The binder covers one edge and one face of a small β-sheet on the target, together with the groove between that sheet and a nearby helix. The surface is mostly nonpolar, with a few charged residues around its rim. The target is a PqqD family protein from Reyranella, and the sequence used may be only one of its domains. Nothing here was tested in the laboratory: the structures, and every effect on binding, are a model's predictions.

Target sequence: MLSKKSVVTLGVGILGSNGMNGSSLLYKKSARQVSCRINDEVAILDLDRAIYFGLQGVGVHIWDSLEQPRSVDDLCASVMAEFEVSEEACQADVVQILGSLEAEGLIEATR

Starting binder, 69 residues: SMIEFLEKFMEKNGFDYKVEKDEEKNKSTYYVKDPDGTTTKVVAKRNGFLTIMRSSDPYLLLKLYLEAQ

Predicted structure:
């Protein structure tokens, strides 16, 4: 009944590709950052480049979900479970947020 | 907001600052004097769900992060 509380992915889809060989991208947080919560936002610090980031809104939910490697599909499913949003709008937001985080080096794709 | 947190942090810790805001670009530039008179430039820019702050003194950003914890 509450299977979504423990389900990160279907698992079968990822395992069916025999690991992360590039056909299904998973994103994970970079090892070169630290983060903490400030009220309803997240602060992220990259000491190597002297850059400080703040995430808000659905970006906080996405950042929290990335405590484990996640695909775009994983993140969309997670956001839709918590927010009233269409699948199309959700995917657009997730892709935009991941793109911005990746461009800044805060997350990286794994093979 | 992250901008409000920065301002409160500077006021609490005795930093004087001057700010130039560009609302069309969602950008704020802070010229920060520490108690020793050294000037640090902090640029904050918002792009959707993400705010990016860059500083000419990374030690200032470390203090800001530690205050957030």
């Amino acid at each position: 009944m509450l299977s979504k509380k423990s389900v990160v992915t279907l698992g079968v889809g990822i395992l069916g590709s025999n690991g992360m060989n590039g056909s299904s991208l998973l994103y994970k947080k970079s090892a070169r950052q630290v983060s903490c919560r400030i009220n309803d936002e997240v602060a992220i610090l990259d000491l190597d480049r002297a850059i400080y980031f703040g995430l808000q809104g659905v970006g906080v939910h996405i950042w929290d979900s990335l405590e484990q490697p996640r695909s775009v599909d994983d993140l969309c499913a997670s956001v839709m479970a918590e927010f009233e949003v269409s699948e199309e709008a959700c995917q657009a937001d997730v892709v935009q947020i991941l793109g911005s985080l990746e461009a800044e080096g805060l997350i990286e794709a794994t093979r | 907001s992250m901008i409000e947190f920065l301002e409160k942090f500077m006021e609490k810790n005795g930093f004087d600052y001057k700010v130039e805001k560009d609302e069309e670009k969602n950008k704020s530039t802070y010229y920060v004097k520490d108690p020793d008179g050294t000037t640090t430039k902090v640029v904050a820019k918002r792009n959707g769900f993400l705010t990016i702050m860059r500083s000419s003194d990374p030690y200032l950003l470390l203090k800001l992060y530690l205050e957030a914890q």

In the starting model, strand 4 of the binder (residues 50 to 55) ran alongside the target strand from Ala50 to Leu55 and extended its sheet through backbone hydrogen bonds. Just before that strand, the binder's Phe49 sat in a loop and reached into the groove, against the target's Val58 and Ile97. The binder's helix 2 lay across the sheet, with Leu61 over the target's Ala50, Ile51 and Tyr52, and Tyr65 near Val34, Cys36 and Leu45. Met2 and Phe5 on helix 1 covered the target's Ile38. At the rim, the binder's Arg54 formed a salt bridge with the target's Glu104.

Each mutant below was built on the best design so far, called the parent.

## Mutant 1: serine 55 to tryptophan

Ser55 lay at the end of the binder's strand 4, where it made only slight contact with the target's Ala50. The mutant ranked higher than the starting design and became the new parent. Trp55 now packed against Ala50 and paired with it through the backbone. Tryptophan's large nonpolar surface probably covered the target better than serine's small polar side chain. Elsewhere, the binder's Tyr65 lost a side-chain hydrogen bond to the backbone of the target's Ser35.

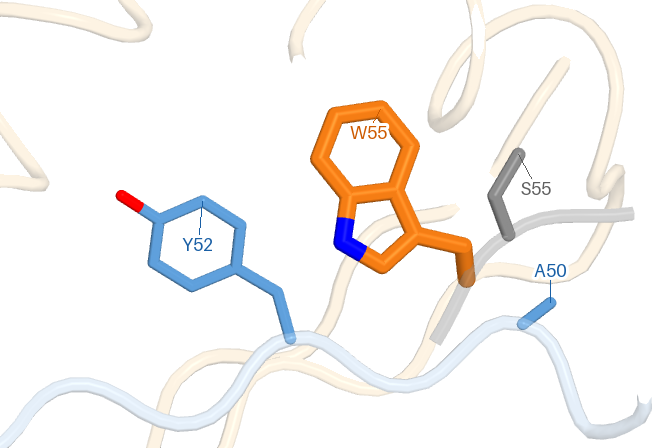
Serine 55 to tryptophan, with the target's Ala50 and Tyr52; the old side chain is gray, the new one orange and the target's residues blue. Throughout, dashed lines are the polar contacts of just the one model drawn; the text goes by what most predictions agree on, which may be fewer bonds.

## Mutant 2: leucine 50 to methionine

Leu50 opened the binder's strand 4 and packed against the target's Leu55. With methionine there, predicted affinity was essentially unchanged, and the parent was kept. Met50 still packed against Leu55, as might be expected of two nonpolar side chains of similar size. The neighboring Phe49 of the binder lost its contacts with the target's Gln56 and Asp93.

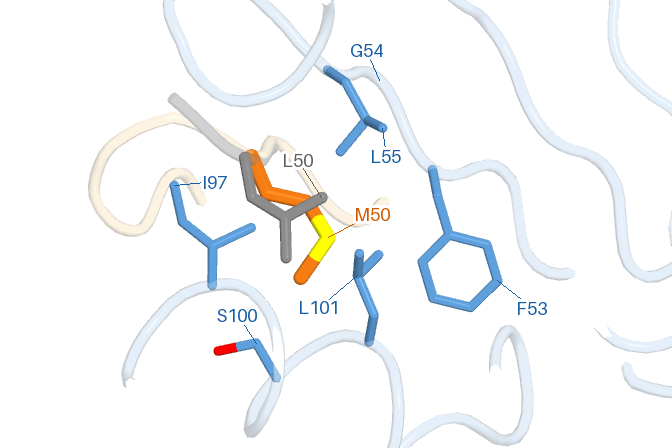
Leucine 50 to methionine, near the target's Phe53, Leu55, Ile97 and Leu101.

## Mutant 3: leucine 61 to phenylalanine

Leu61, on the binder's helix 2, touched the target's Leu45, Leu47, Ala50, Ile51 and Tyr52. The mutation was predicted to weaken binding, so the parent stayed. Phe61 kept Leu45, Leu47 and Tyr52 but lost Ala50 and Ile51. The bulkier ring probably fitted this crowded spot less well than leucine.

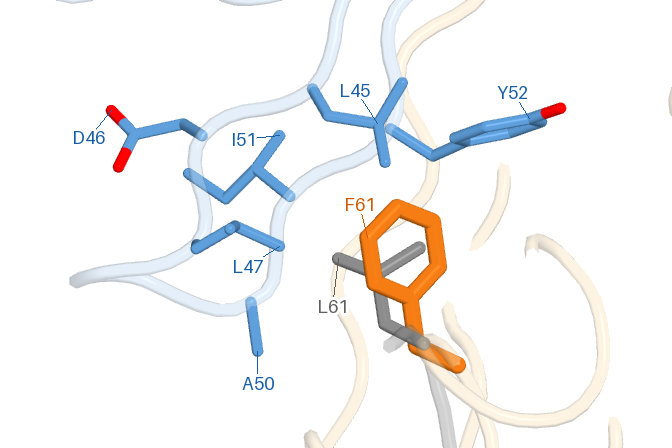
Leucine 61 to phenylalanine, with the target's Leu45, Leu47, Ala50, Ile51 and Tyr52.

## Mutant 4: leucine 50 to threonine and tryptophan 55 to isoleucine

These two mutations sat at opposite ends of the binder's strand 4. Leu50 packed against the target's Leu55, while Trp55 packed against and paired with Ala50. The double mutant was predicted to bind far more weakly, and the parent was retained. Thr50 touched the target's Phe53 instead of Leu55. Ile55 kept the backbone pairing with Ala50, but its side chain moved to Tyr52. Contacts from the binder's Pro58, Leu61 and Leu62 were lost as well. Both replacements were smaller, which may have left the surface less well covered, but the pair cannot show which one mattered more.

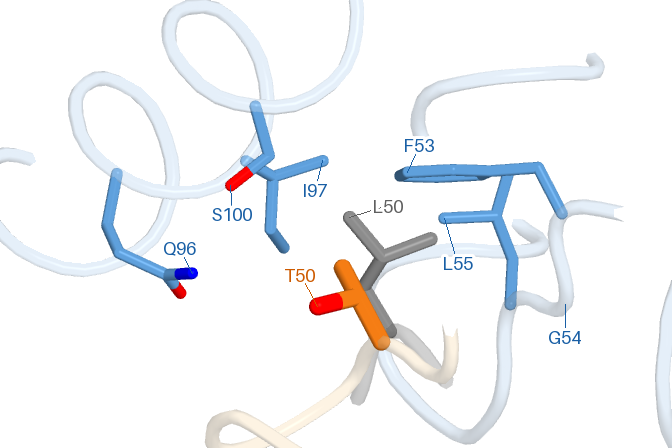
Leucine 50 to threonine, one of this mutant's two changes, near the target's Phe53, Leu55, Ile97 and Ser100.

## Mutant 5: phenylalanine 49 to isoleucine

In the parent, the binder's Phe49 paired with the target's Gln56 through the backbone, and its ring touched Gln56, Val58, Asp93 and Ile97. Predicted affinity fell sharply with isoleucine, and the parent remained in place. Ile49 kept the backbone bond and most of the packing but lost Asp93. A likely reason is that isoleucine, being smaller and not aromatic, filled the groove less completely.

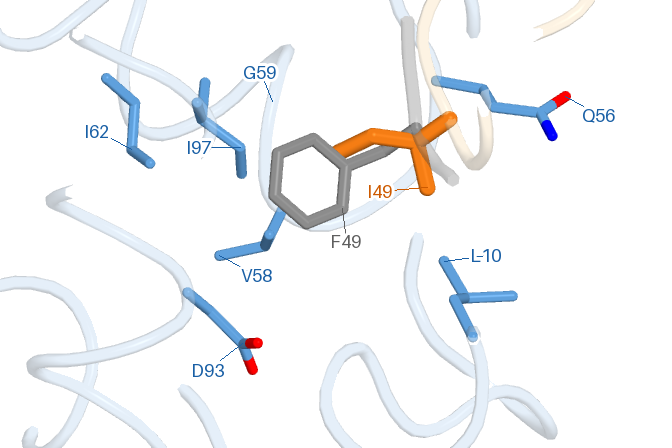
Phenylalanine 49 to isoleucine, with the target's Gln56, Val58, Asp93 and Ile97.

## Mutant 6: glycine 48 to tyrosine

Gly48, in the loop before Phe49, had only a glancing contact with the target's Gln56. The mutant ranked level with the parent, which was not replaced. Tyr48 formed a hydrogen bond with the target's Asp93, while the binder's Phe49 lost its packing on Gln56 and Asp93. The new polar contact may simply have offset what its neighbor gave up.

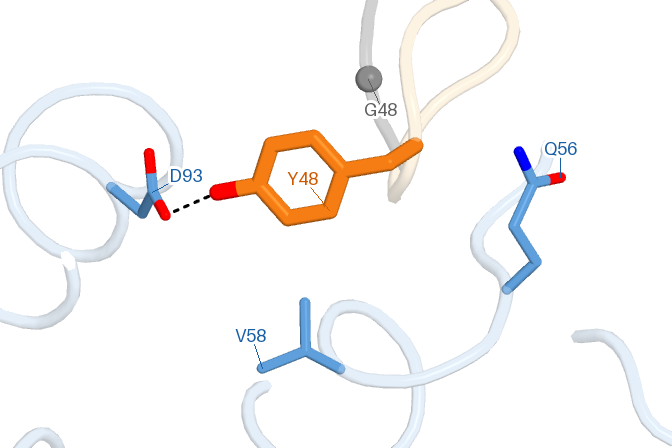
Glycine 48 to tyrosine, with the target's Gln56, Val58 and Asp93.

## Mutant 7: tyrosine 65 to phenylalanine

Tyr65, on the binder's helix 2, packed against the target's Val34, Cys36 and Leu45. This mutation removed only its hydroxyl group. The mutant was predicted to bind better and became the parent. Phe65 touched the same three residues. In the previous parent the hydroxyl had no recorded hydrogen bond to the target, so losing it probably cost little and left a less polar side chain on a nonpolar patch.

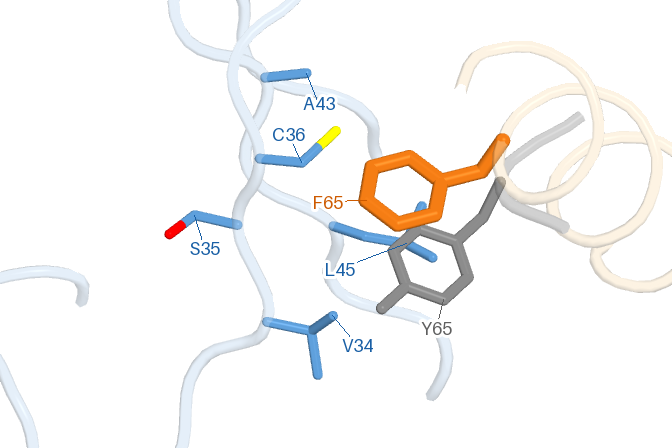
Tyrosine 65 to phenylalanine, with the target's Val34, Cys36 and Leu45.

## Mutant 8: phenylalanine 49 to tyrosine and alanine 68 to valine

Phe49 still paired with the target's Gln56 and packed against Gln56, Val58 and Ile97. Ala68, near the end of the binder's helix 2, packed against the target's Ile38. Together the two mutations were predicted to strengthen binding, and this mutant became the parent. Tyr49 kept all of Phe49's contacts and added Gly57, while Val68 stayed on Ile38. Both changes added size without losing contacts, which may have helped, but their shares cannot be separated.

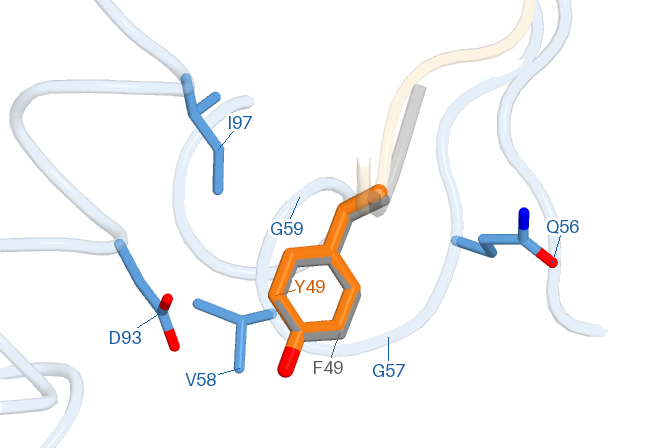
Phenylalanine 49 to tyrosine, one of this mutant's two changes, with the target's Gln56, Gly57, Val58 and Ile97.

## Mutant 9: methionine 53 to leucine

Met53, in the binder's strand 4, paired with the target's Tyr52 through the backbone and packed against it. The mutant ranked far lower, and the parent was kept. Leu53 preserved both contacts, and the binder's Leu61 and Leu64 gained Tyr52. However, Trp55 and Pro58 of the binder lost their packing on the target's Ala50, which may account for part of the fall.

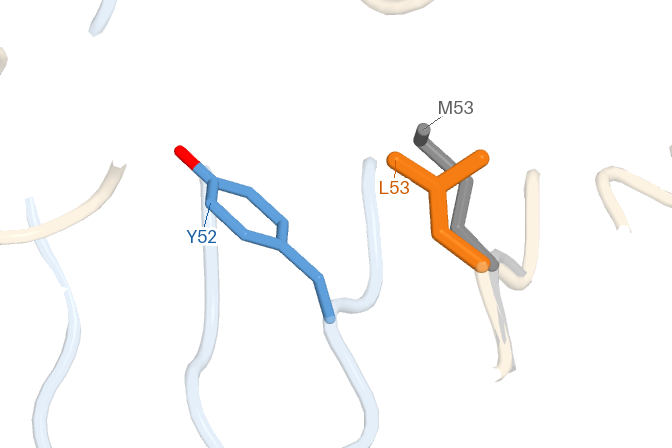
Methionine 53 to leucine, beside the target's Tyr52.

## Mutant 10: isoleucine 52 to valine

Ile52, also in strand 4, packed against the target's Phe53 and Glu104. Predicted binding held steady with valine, and the parent stayed. Val52 kept Phe53 but no longer reached Glu104. Valine is only slightly smaller and just as nonpolar, which probably explains why so little changed.

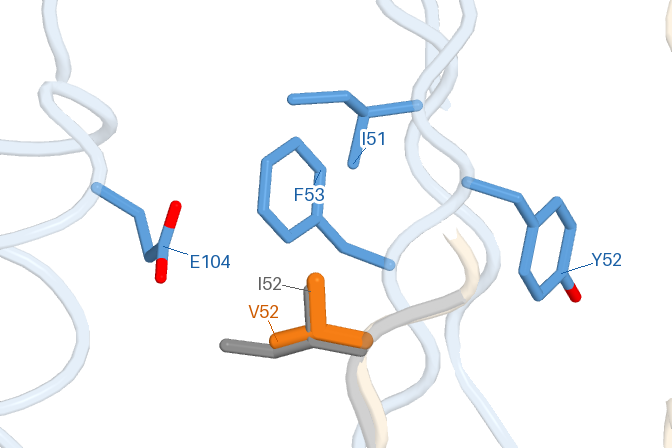
Isoleucine 52 to valine, with the target's Phe53 and Glu104.

## Mutant 11: isoleucine 52 to leucine

The same Ile52, touching the target's Phe53 and Glu104, was next exchanged for leucine. The mutant was predicted to bind much worse, and the parent was retained. Leu52 kept both contacts, and the binder's Leu50 even gained Ile97, so the contacts do not explain the drop. One possibility is that leucine, which is not branched next to the backbone, suits a β-strand less well than isoleucine.

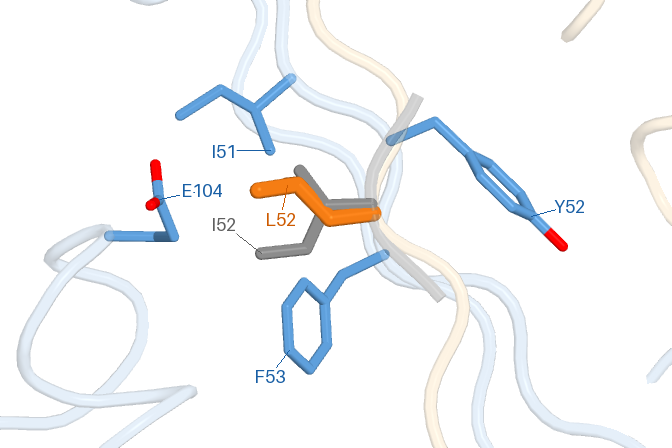
Isoleucine 52 to leucine, with the target's Phe53 and Glu104.

## Mutant 12: methionine 53 to leucine and leucine 64 to phenylalanine

Met53 paired with and packed on the target's Tyr52. Leu64, on the binder's helix 2, had no steady contact with the target. The double mutant came out even with the parent, which was kept. Leu53 held its contacts, and Phe64 now packed against Tyr52. Since leucine 53 alone had ranked far lower on this same parent, phenylalanine 64 appears to have made up for it, perhaps through its aromatic contact with Tyr52.

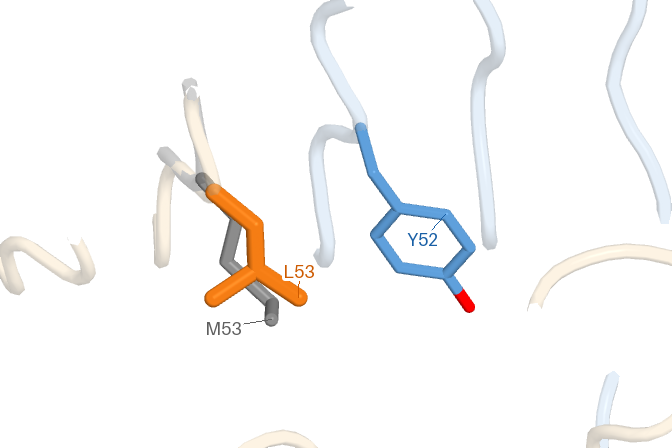
Methionine 53 to leucine, one of this mutant's two changes, beside the target's Tyr52.

## Mutant 13: methionine 2 to phenylalanine and methionine 53 to leucine

Met2, on the binder's helix 1, and Met53 both packed against the target's Tyr52. This pair was predicted to weaken binding greatly, and the parent remained. Phe2 kept Tyr52 and added Gly54, and Leu53 held its place, but Trp55 and Pro58 of the binder again lost the target's Ala50. Leucine 53 alone had done about as badly, so phenylalanine 2 evidently did not rescue it; its own effect is unknown.

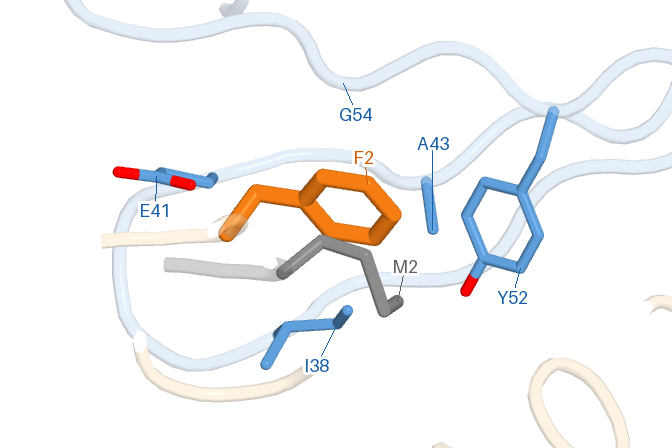
Methionine 2 to phenylalanine, one of this mutant's two changes, with the target's Ile38, Glu41, Tyr52 and Gly54.

## Mutant 14: serine 1 to histidine and methionine 53 to tyrosine

Ser1, at the binder's flexible start, grazed the target's Glu41, while Met53 paired with and packed on Tyr52. Predicted affinity dropped by a large margin, leaving the parent unchanged. His1 made only light contact with Glu41 and Gln56, and Tyr53 kept both of Met53's contacts. The binder's Met2 and Leu61 even gained contacts, so the model's contacts leave the result unexplained, and neither mutation can be singled out.

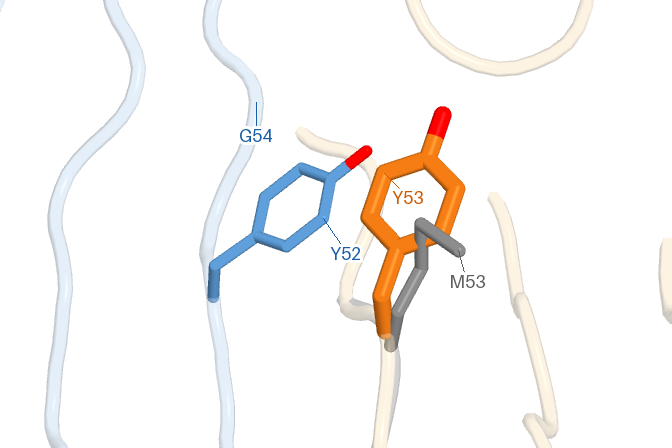
Methionine 53 to tyrosine, one of this mutant's two changes, with the target's Tyr52 and Gly54.

## Mutant 15: tyrosine 49 to histidine

Tyr49 paired with the target's Gln56 and packed against Gln56, Gly57, Val58 and Ile97. The mutant ranked lower, and the parent was not replaced. His49 kept the backbone bond, Val58 and Ile97 but lost its packing on Gln56 and Gly57. Histidine's smaller, more polar ring was probably a poorer match for this largely nonpolar groove.

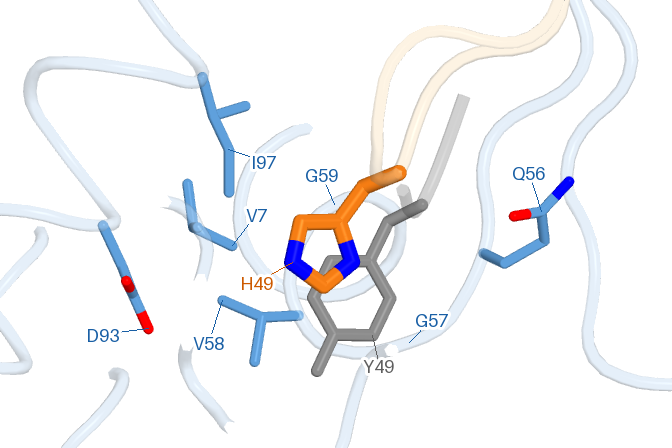
Tyrosine 49 to histidine, with the target's Gln56, Gly57, Val58 and Ile97.

## Mutant 16: phenylalanine 65 to tyrosine

This mutation restored the starting residue at position 65, where Phe65 packed against the target's Cys36 and Leu45. It was predicted to bind more weakly, so the parent stayed. Tyr65 touched Val34 and Leu45 but lost Cys36. Its hydroxyl again had no recorded hydrogen bond to the target, so it probably placed a polar group on a nonpolar patch for no return.

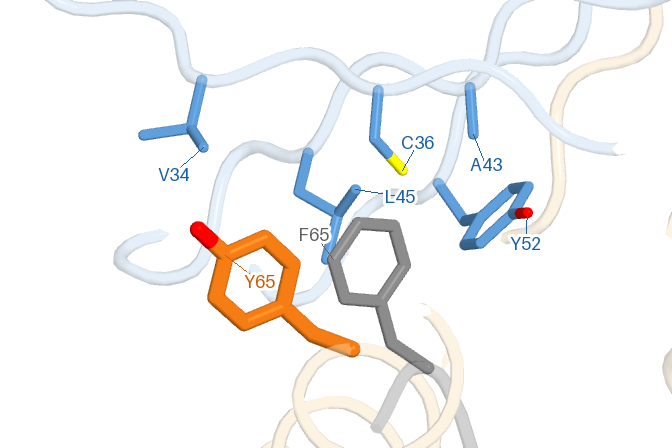
Phenylalanine 65 to tyrosine, with the target's Val34, Cys36 and Leu45.

## Mutant 17: isoleucine 52 to threonine

Ile52 was again the residue changed, from its place against the target's Phe53 and Glu104. Predicted binding became worse, and the parent was kept. Thr52 still touched Phe53 but lost Glu104. Threonine is close to valine in size and shape but more polar, so the lost nonpolar character is the likelier cause.

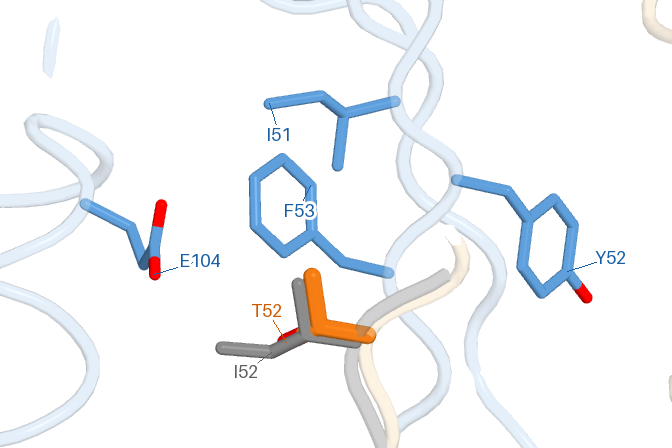
Isoleucine 52 to threonine, with the target's Phe53 and Glu104.

## The best design

The best design overall was mutant 8, which carries tryptophan 55, phenylalanine 65, tyrosine 49 and valine 68. It ranked far higher than the starting design, and the model was confident of its interface.

Final binder: SMIEFLEKFMEKNGFDYKVEKDEEKNKSTYYVKDPDGTTTKVVAKRNGYLTIMRWSDPYLLLKLFLEVQ

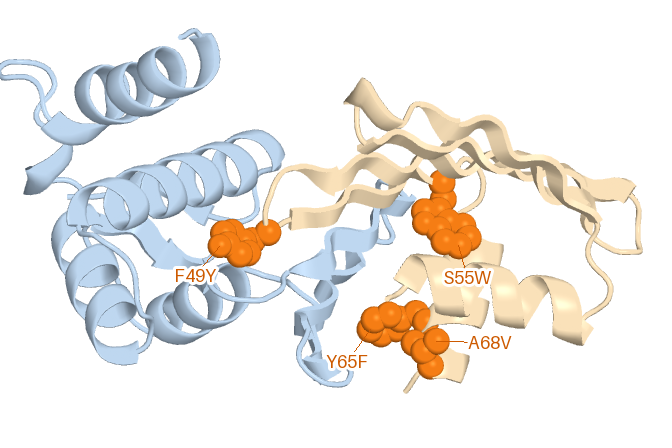
The whole final complex, with the target in pale blue, the binder in pale orange and the side chains that differ from the start as orange spheres.

## What this target wants from a binder

The predictions favor a binder strand that extends the target's sheet, flanked by nonpolar side chains that fit closely. Position 49 needs a large aromatic residue for the groove by Val58 and Ile97: phenylalanine and tyrosine both served, while histidine ranked lower and isoleucine far lower. At position 55, tryptophan over the target's Ala50 was favored over serine. Isoleucine there was tried only alongside threonine 50, so its own effect is uncertain.

Position 52 favors isoleucine or valine; threonine was worse and leucine much worse. Position 50 accepted leucine or methionine. On helix 2, position 61 favors leucine over phenylalanine, and position 65 favors phenylalanine over tyrosine, a preference seen in both directions. Valine 68 arrived together with tyrosine 49, so its value is unproven.

Position 53 is best left as methionine. Leucine was costly there unless phenylalanine 64 came with it, and tyrosine was tried only beside histidine 1. The binder's Arg54, which forms a salt bridge with the target's Glu104, was never varied, though keeping it is sensible.

The things to avoid are polar groups that sit on the nonpolar patches without a partner, small side chains in the groove, and the assumption that bigger is always better. Similar nonpolar residues are not always interchangeable either, and a mutant can keep its contacts and still be predicted to bind far worse.